Reshaping a nanobody against a YcfA family protein

How does a binder grip a surface made largely of loops, where greasy side chains lie next to both positive and negative charges? That is the problem posed by this site on a YcfA family protein from Bacteroidales.

The target sequence, possibly a single domain, is: MYNRSNITTFAVLKLNKRSMKVVKVSKIIHDLEKAGWRMDRMRGSHREYVHPTKKGTVTVNGKKSDDVCGFLLKSIERQSGMKF

The starting nanobody, numbered sequentially along its chain, is: EVQLLESGGGLVQPGGSLRLSCAASGRTDSILAMGWFRQAPGKGREFVATILLFNGNTYYGDSVKGRFTISRDNSKNTAYLQMNSLRAEDTAVYYCAALDINGVILRRSEYYAYWGQGTQVTVSS

Here is the predicted structure of the unmutated complex.
């Protein structure tokens, strides 16, 4: 009898390796602000955030209605130390 | 290198339906999403819809939400756009597009690496 636990784990791991994470810009901004980040500068659709006790900046590209993925999302997560 | 072949455009009356197809060939394992943009005369390209190929999640432009449905058939490397309740303002050239690993904003045409030739959709009484 085939083990359902092994089949489920294998299928989930395969799908996760191919999964693409997408997050709306408005959610990113909301979560950053809740964590204490404040917008320091805005140039077009580029928002730069600073934090009173953390070094560096977080750059968020796109309009609030945009859906962000890929290297842009990874960069925001690295700069903020947050997951979205 | 990915090629996108579109079909399904045409002339239809207001309230009618059309189904667009977009078949991908070549290095299809490099594409992460497929979608449509449209361009009416004298206007820029407008985001219509995109589907993520691996999980099936869908994203729609505000003007088409509730009337258009994007779907996929991974066995044929093909995406479909079902367009219902068509209106005169839906008249445009519809372009299939594919997003690769370098695409970072789903709703913006400049992040799509591969493009079909376009198909005309005309909604006219």
């Amino acid at each position: 009898m085939y083990n359902r636990s092994n089949i489920t784990t294998f299928a989930v791991l395969k799908l996760n390796k191919r999964s693409m994470k997408v997050v709306k810009v408005s959610k990113i901004i909301h979560d950053l602000e809740k964590a204490g980040w404040r917008m320091d500068r805005m140039r077009g659709s580029h928002r730069e955030y600073v934090h009173p006790t953390k070094k560096g900046t977080v750059t968020v590209n796109g309009k609030k209605s945009d859906d962000v993925c890929g290297f842009l999302l990874k960069s925001i997560e690295r700069q903020s130390g947050m997951k979205f | 290198e990915v090629q996108l072949l579109e079909s399904g455009g045409g002339l239809v009356q207001p309230g009618g339906s059309l189904r667009l197809s977009c078949a991908a060939s070549g290095r299809t394992d490099s594409i992460l999403a497929m979608g449509w943009f449209r361009q009416a005369p004298g206007k820029g390209r407008e985001f219509v819809a995109t589907i993520l190929l691996f999980n099936g999640n869908t994203y729609y432009g505000d003007s088409v939400k509730g009337r258009f449905t994007i779907s996929r058939d991974n066995s044929k490397n093909t995406a479909y756009l079902q367009m219902n309740s068509l209106r005169a303002e839906d008249t445009a050239v519809y372009y299939c597009a594919a997003l690769d690993i370098n695409g970072v904003i789903l709703r913006r045409s400049e992040y799509y690496a591969y493009w079909g030739q376009g198909t005309q959709v005309t909604v006219s009484s």

Every structure here is a prediction, and every effect on binding is a computational judgment of the modelled interface, with nothing measured.

At the outset, the binder's CDR3 runs alongside a target loop, with V104 and L106 forming backbone hydrogen bonds to target C69 and D67. Binder R107 and R108 pair with target D67 and D66, while CDR1 and CDR2 cover target R18, M20 and V22. Each round is compared with the parent sequence, the best design up to that point.

We begin with L32->A, and as a result predicted affinity is lost. This CDR1 residue touches target M20 as either leucine or alanine, so the contacts do not explain the drop. The parent keeps its leucine.

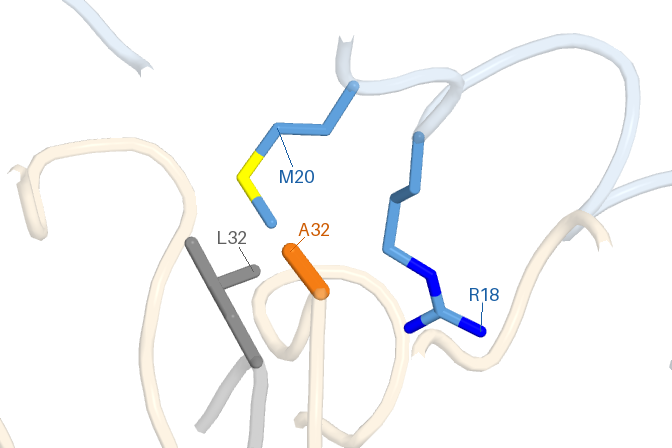
L32->A near target R18 and M20, with the old side chain gray, the new one orange and target residues blue. Here and below, any dashes link polar atoms that lie close in one sampled model; the text follows the consensus of the predictions, so the two can differ.

After V104->G in CDR3, modelled binding remains comparable. Glycine keeps the backbone bond to target C69 but gives up valine's contact with L72. The binder shifts, losing touch with target V22 while its N102 gains a backbone bond to F71. These changes may offset each other, and the parent stands.

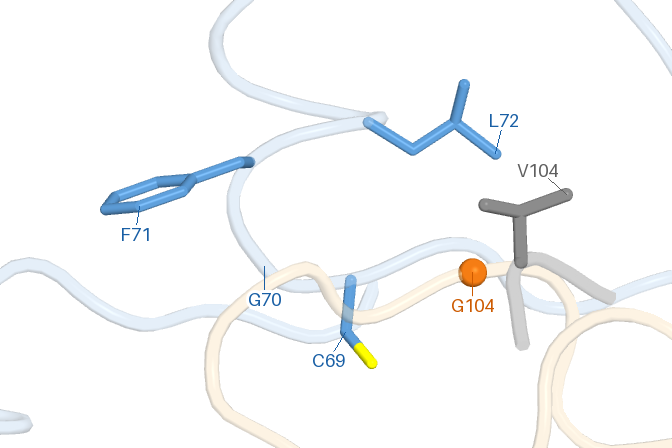
V104->G beside target C69, G70, F71 and L72.

The G103->W/R107->V variant trails the parent by a wide margin in predicted binding, and no reliable complex emerges. Binder G103 lies just against target C69, where tryptophan may not fit, and valine cannot reproduce R107's salt bridge to target D67. Either could be responsible.

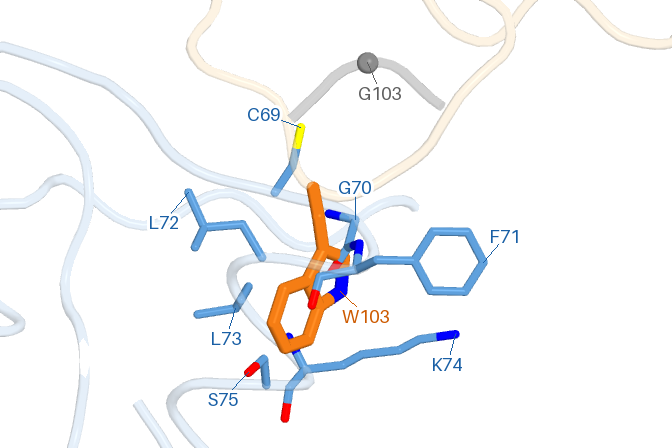
G103->W, with the variant laid onto the earlier pose, near target C69 through S75.

From what the model says, G103->R/R108->Q likely diminishes binding severely. Again the binder cannot be placed with confidence. A long side chain replaces the same glycine, and neutral glutamine removes the charge that pairs with target D66, so crowding and a lost salt bridge are both plausible causes.

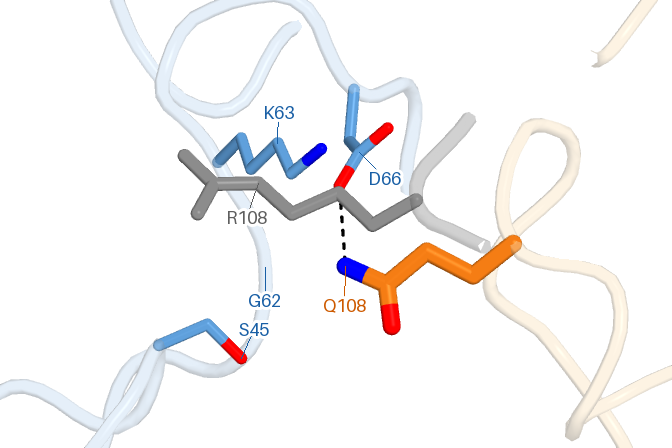
R108->Q near target S45, G62, K63 and D66.

With I101->D/V104->G, predicted affinity is gained, and this becomes the parent sequence. In CDR3, I101 only grazes target F71, whereas aspartate forms a salt bridge with K17. Glycine retains the bond to target C69. The pose shifts, bringing binder A24 against target F10 and binder T28 and D29 to T8, while R107 leaves the like charge of target K24. Since V104->G alone makes little difference, the gain probably needs the replacement at 101, though it may come through the new pose as much as the salt bridge.

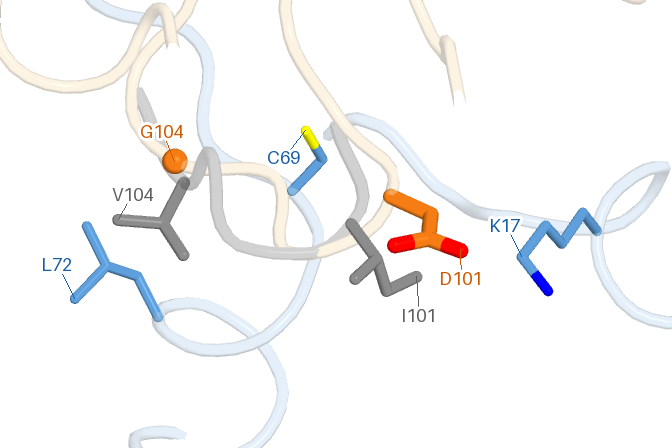
I101->D/V104->G, with the old binder laid onto the new pose, near target K17, C69 and L72.

After L53->Y/G103->W/R107->Y, computed binding deteriorates sharply, leaving no dependable pose. In the parent, CDR2's L53 rests on target F10, G103 skims C69 and G70, and R107 pairs with D67. Aromatic rings add bulk at all three positions and erase a charge, and we cannot separate those effects.

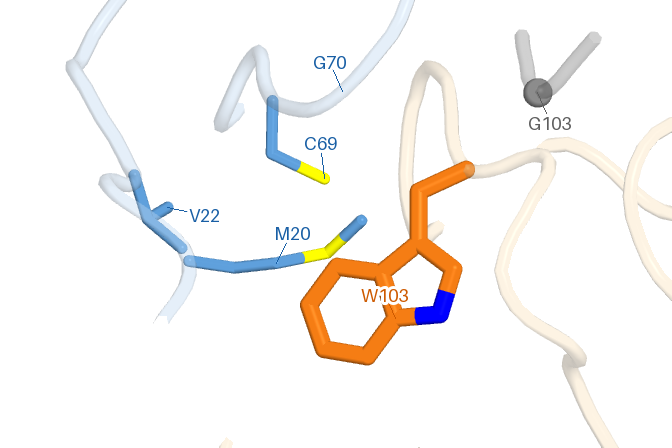
G103->W near target M20, V22, C69 and G70.

Predicted binding by the N102->D variant falls far behind that of the parent, with no trustworthy placement. Binder N102 bonds to target F71 through its backbone, which aspartate could also do. The new charge beside binder D101 may be awkward in this setting, but the contacts offer no clear explanation.

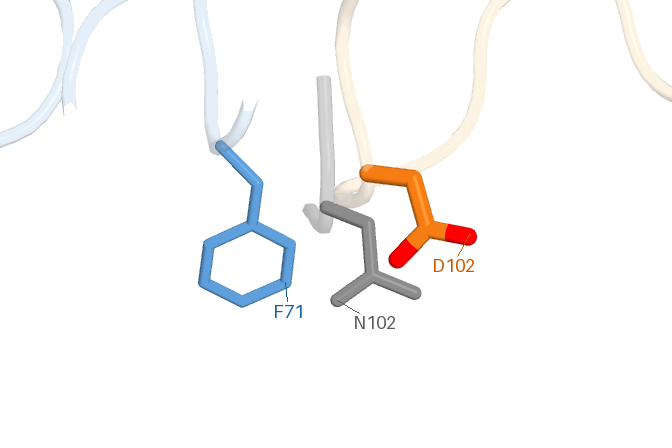
N102->D beside target F71.

The model suggests that Y59->M/G104->A/L106->K greatly weakens binding, and it settles on no convincing complex. Binder Y59, in CDR2, and L106 both lie against target D67, while G104 and L106 supply backbone bonds to that loop. Lysine might seem a natural partner for aspartate, but any such benefit fails to rescue this combination.

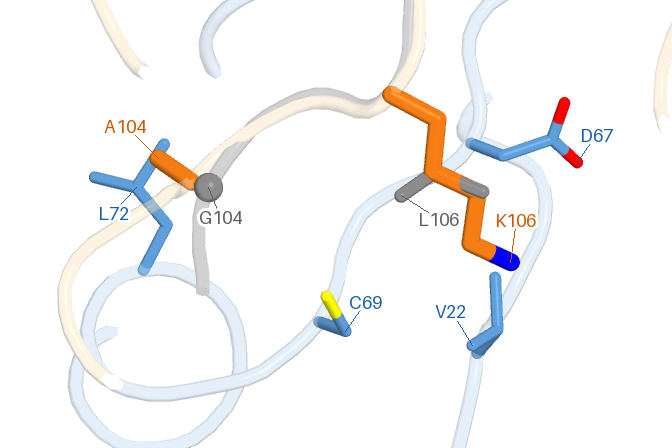
G104->A/L106->K, with the variant laid onto the earlier pose, near target V22, D67, C69 and L72.

As a result of G104->W, much of the predicted affinity is lost, and the pose becomes uncertain. Binder G104 holds its backbone close to target C69, and the present arrangement probably leaves no room for an indole ring.

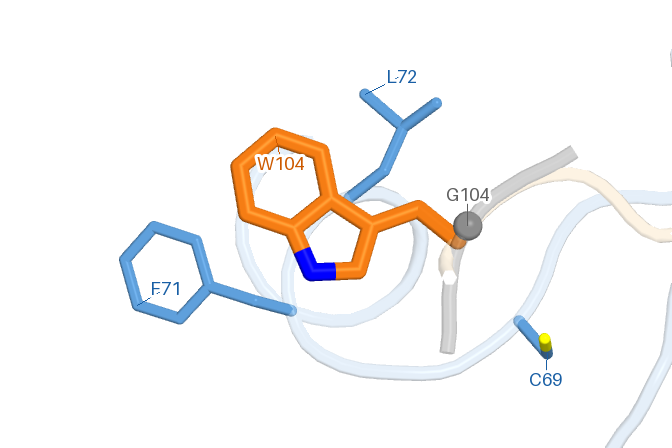
G104->W near target C69, F71 and L72.

After G104->I, modelled binding also deteriorates greatly. Isoleucine keeps the bond to target C69 and adds contact with F71 and L72, but the binder moves. It lets go of target T8 and F10, and its R107 returns near K24. The similar valine does as well as glycine in the starting design, so the cost of bulk here seems to depend on the surrounding sequence and pose.

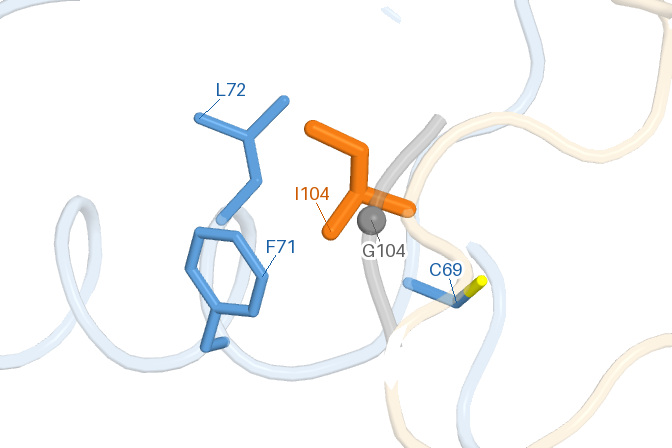
G104->I near target C69, F71 and L72.

The G26->A/L106->V/Y111->D variant lags far behind the parent in predicted binding and yields no credible pose. CDR1's G26 has no steady partner, L106 lies along target D67, and CDR3's Y111 covers L72. Putting a carboxylate against that leucine looks costly, although the other replacements may contribute.

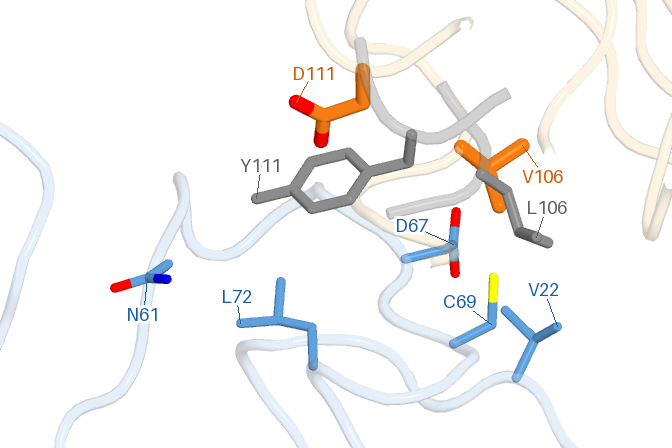
L106->V/Y111->D near target V22, N61, D67, C69 and L72.

Now L32->A returns, and the model says it likely enhances binding, so it is carried forward. Alanine still touches target M20. Elsewhere, binder Y111 gains contact with target F71, and binder A24 leaves F10. The same replacement is unfavorable before positions 101 and 104 change, so perhaps the smaller side chain suits only the shifted pose.

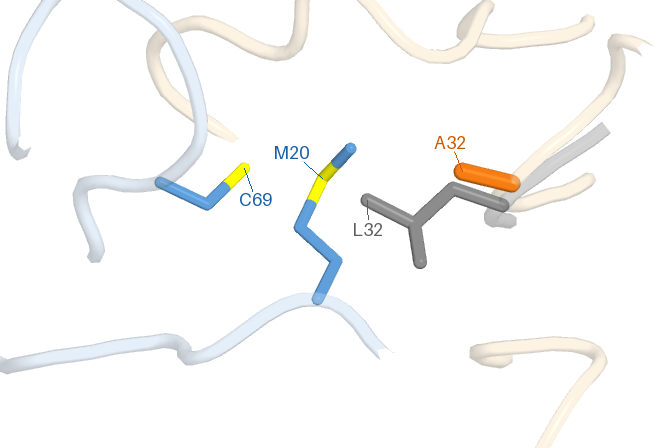
L32->A near target M20 and C69.

With D101->G/L106->V/Y111->R, predicted affinity is lost by a large margin, and the pose moves. Binder position 101 trades a glancing contact with target M20 for one with G70, and valine preserves leucine's contacts with D67. The clearest change is at 111, where tyrosine covers target F71 and L72 but arginine only brushes L72. Losing that aromatic cover is a plausible cause, though it is not isolated.

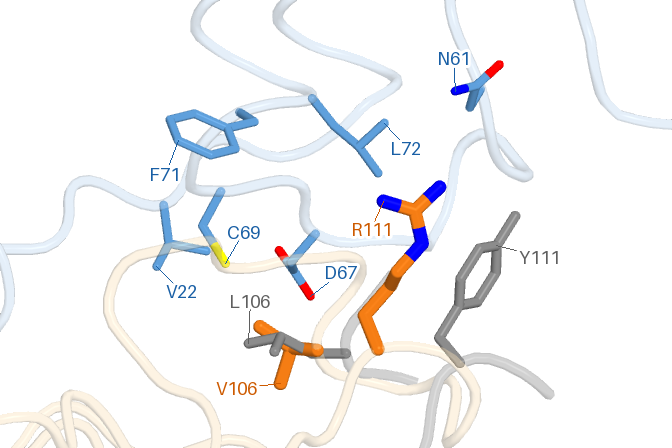
L106->V/Y111->R near target V22, N61, D67, C69, F71 and L72.

After G103->P/I105->M/Y111->F, computed binding deteriorates. Proline presses against target M20 and C69 and takes over the backbone bond to F71 from binder N102. Methionine keeps isoleucine's contacts with target N61, D66 and L72 and extends to G62 and V68, while phenylalanine still covers F71 and L72. More contact does not help here, possibly because proline constrains the loop.

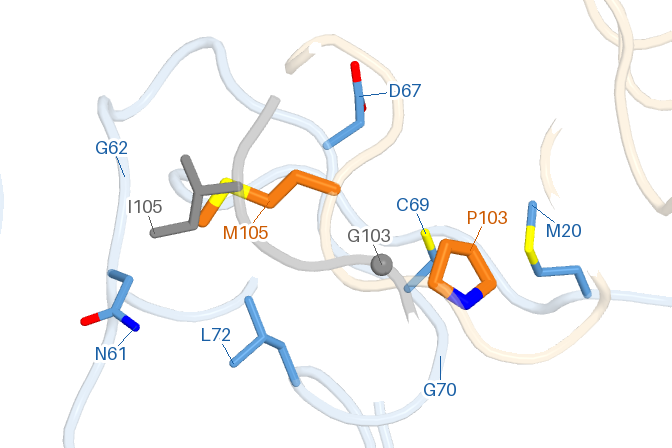
G103->P/I105->M near target M20, N61, G62, D67, C69, G70 and L72.

Predicted binding by the G104->F variant falls well short of the parent's. The backbone bond to target C69 survives and the ring reaches F71 and L72, but the pose shifts and binder Y111 loses both of those residues. The new ring appears to compete with the tyrosine for the same patch.

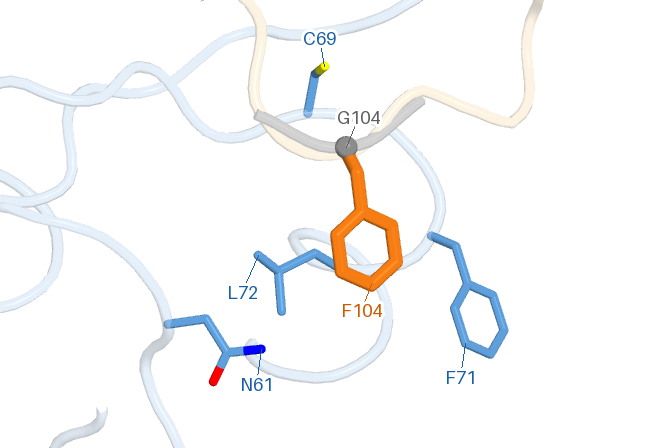
G104->F near target N61, C69, F71 and L72.

According to the model, F54->T/N102->D/I105->N likely strengthens binding, and all three replacements enter the parent. In CDR2, threonine gives up phenylalanine's contact with target S19 and lightly touches K17. Aspartate at 102 keeps the backbone bond to target F71. Asparagine at 105 leaves target N61 and L72, hydrogen bonds to D66 and rests against V68, while binder L106 gains contact with C69. An amide plausibly suits that acidic neighbor better than isoleucine does, but no single replacement can take the credit. Notice that N102->D, so damaging alone in an earlier parent, is accommodated here.

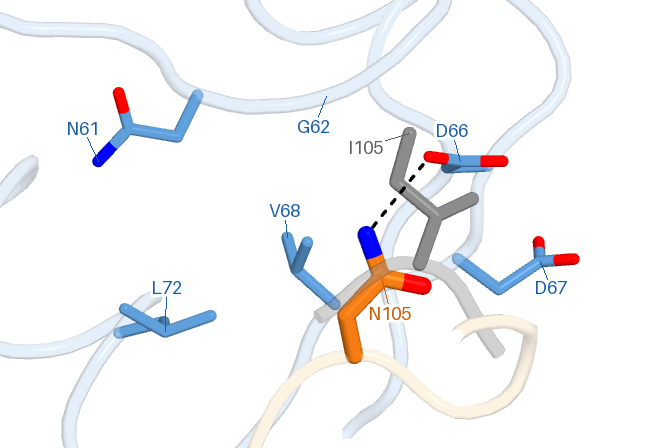
I105->N near target N61, G62, D66, D67, V68 and L72.

As a result of D29->Y/A32->G in CDR1, predicted affinity is neither gained nor lost. Tyrosine finds no steady partner where D29 has a backbone hydrogen bond to target K17, and glycine only skims M20 where alanine rests on it. These contacts seem to matter little at this stage, and the parent is retained.

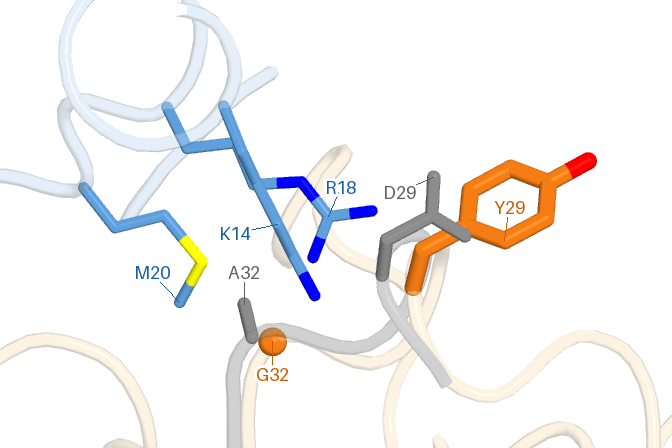
D29->Y/A32->G near target K14, R18 and M20.

After D101->Q, modelled binding remains comparable, so the aspartate stays. The parent's salt bridge to target K17 gives way to faint contacts with K17, R18 and M20. That ion pair appears dispensable, perhaps because water competes for both charges.

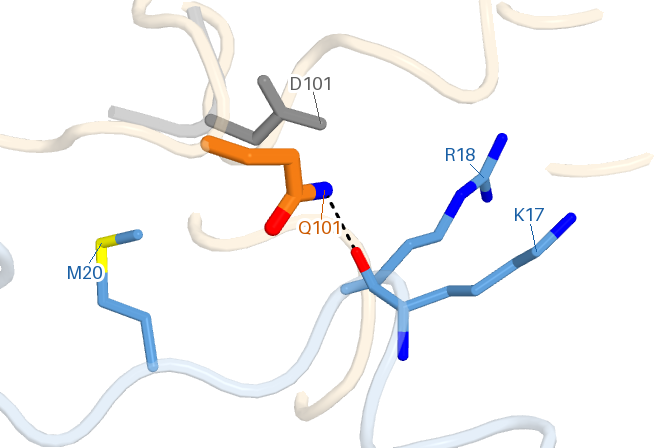
D101->Q near target K17, R18 and M20.

Predicted binding by the D101->T/R107->K variant resembles that of the parent, which again stands. Threonine drops the bridge to target K17 and just reaches M20. Lysine reproduces arginine's contacts, pairing with target D67, bonding to the S65 backbone and lying against D66, still near K24. Either positive side chain seems able to do this job.

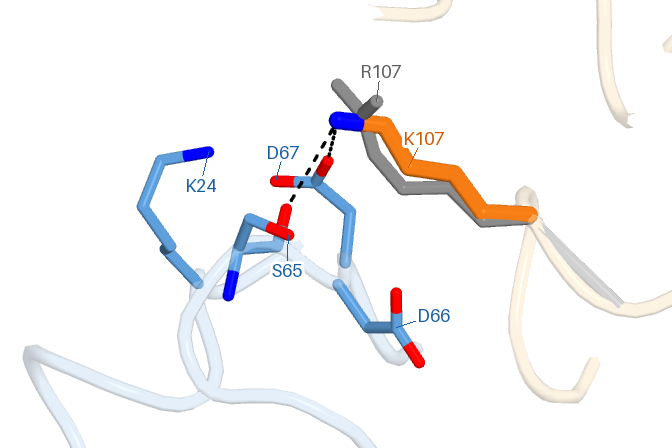
R107->K, with the old binder laid onto the new pose, near target K24, S65, D66 and D67.

The best design overall therefore carries L32->A/F54->T/I101->D/N102->D/V104->G/I105->N. Its modelled interface is confident, and its predicted binding is far better than that of the start.

Its sequence is: EVQLLESGGGLVQPGGSLRLSCAASGRTDSIAAMGWFRQAPGKGREFVATILLTNGNTYYGDSVKGRFTISRDNSKNTAYLQMNSLRAEDTAVYYCAALDDDGGNLRRSEYYAYWGQGTQVTVSS

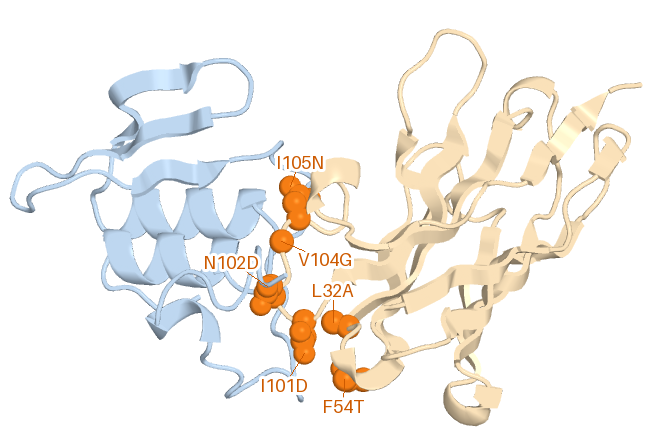
The whole final complex, with the target pale blue, the binder pale orange and side chains that differ from the start as orange spheres.

So what does this target want? The predictions favor a CDR3 that lies close along its loop, with the backbones of binder positions 102, 104 and 106 bonded to target F71, C69 and D67. They favor glycine at 103 and, in the later designs, at 104. Around that backbone, the preferred arrangement has asparagine at 105 toward target D66, leucine at 106 against V22 and C69, a positive charge at 107 for D67, and an aromatic ring at 111 over F71 and L72, although evidence for these comes from combined replacements. Binder L52 and Y59 help cover target V22. Position 32 can be small once the pose has shifted, and 101 accepts several polar residues.

The predictions argue against bulk at 103 or 104, and variants that remove the charge at 107 or 108, or put one at 111, all fare poorly. Extra contacts alone are no guide, and as positions 32 and 102 show, a replacement has to be judged in the sequence that will carry it.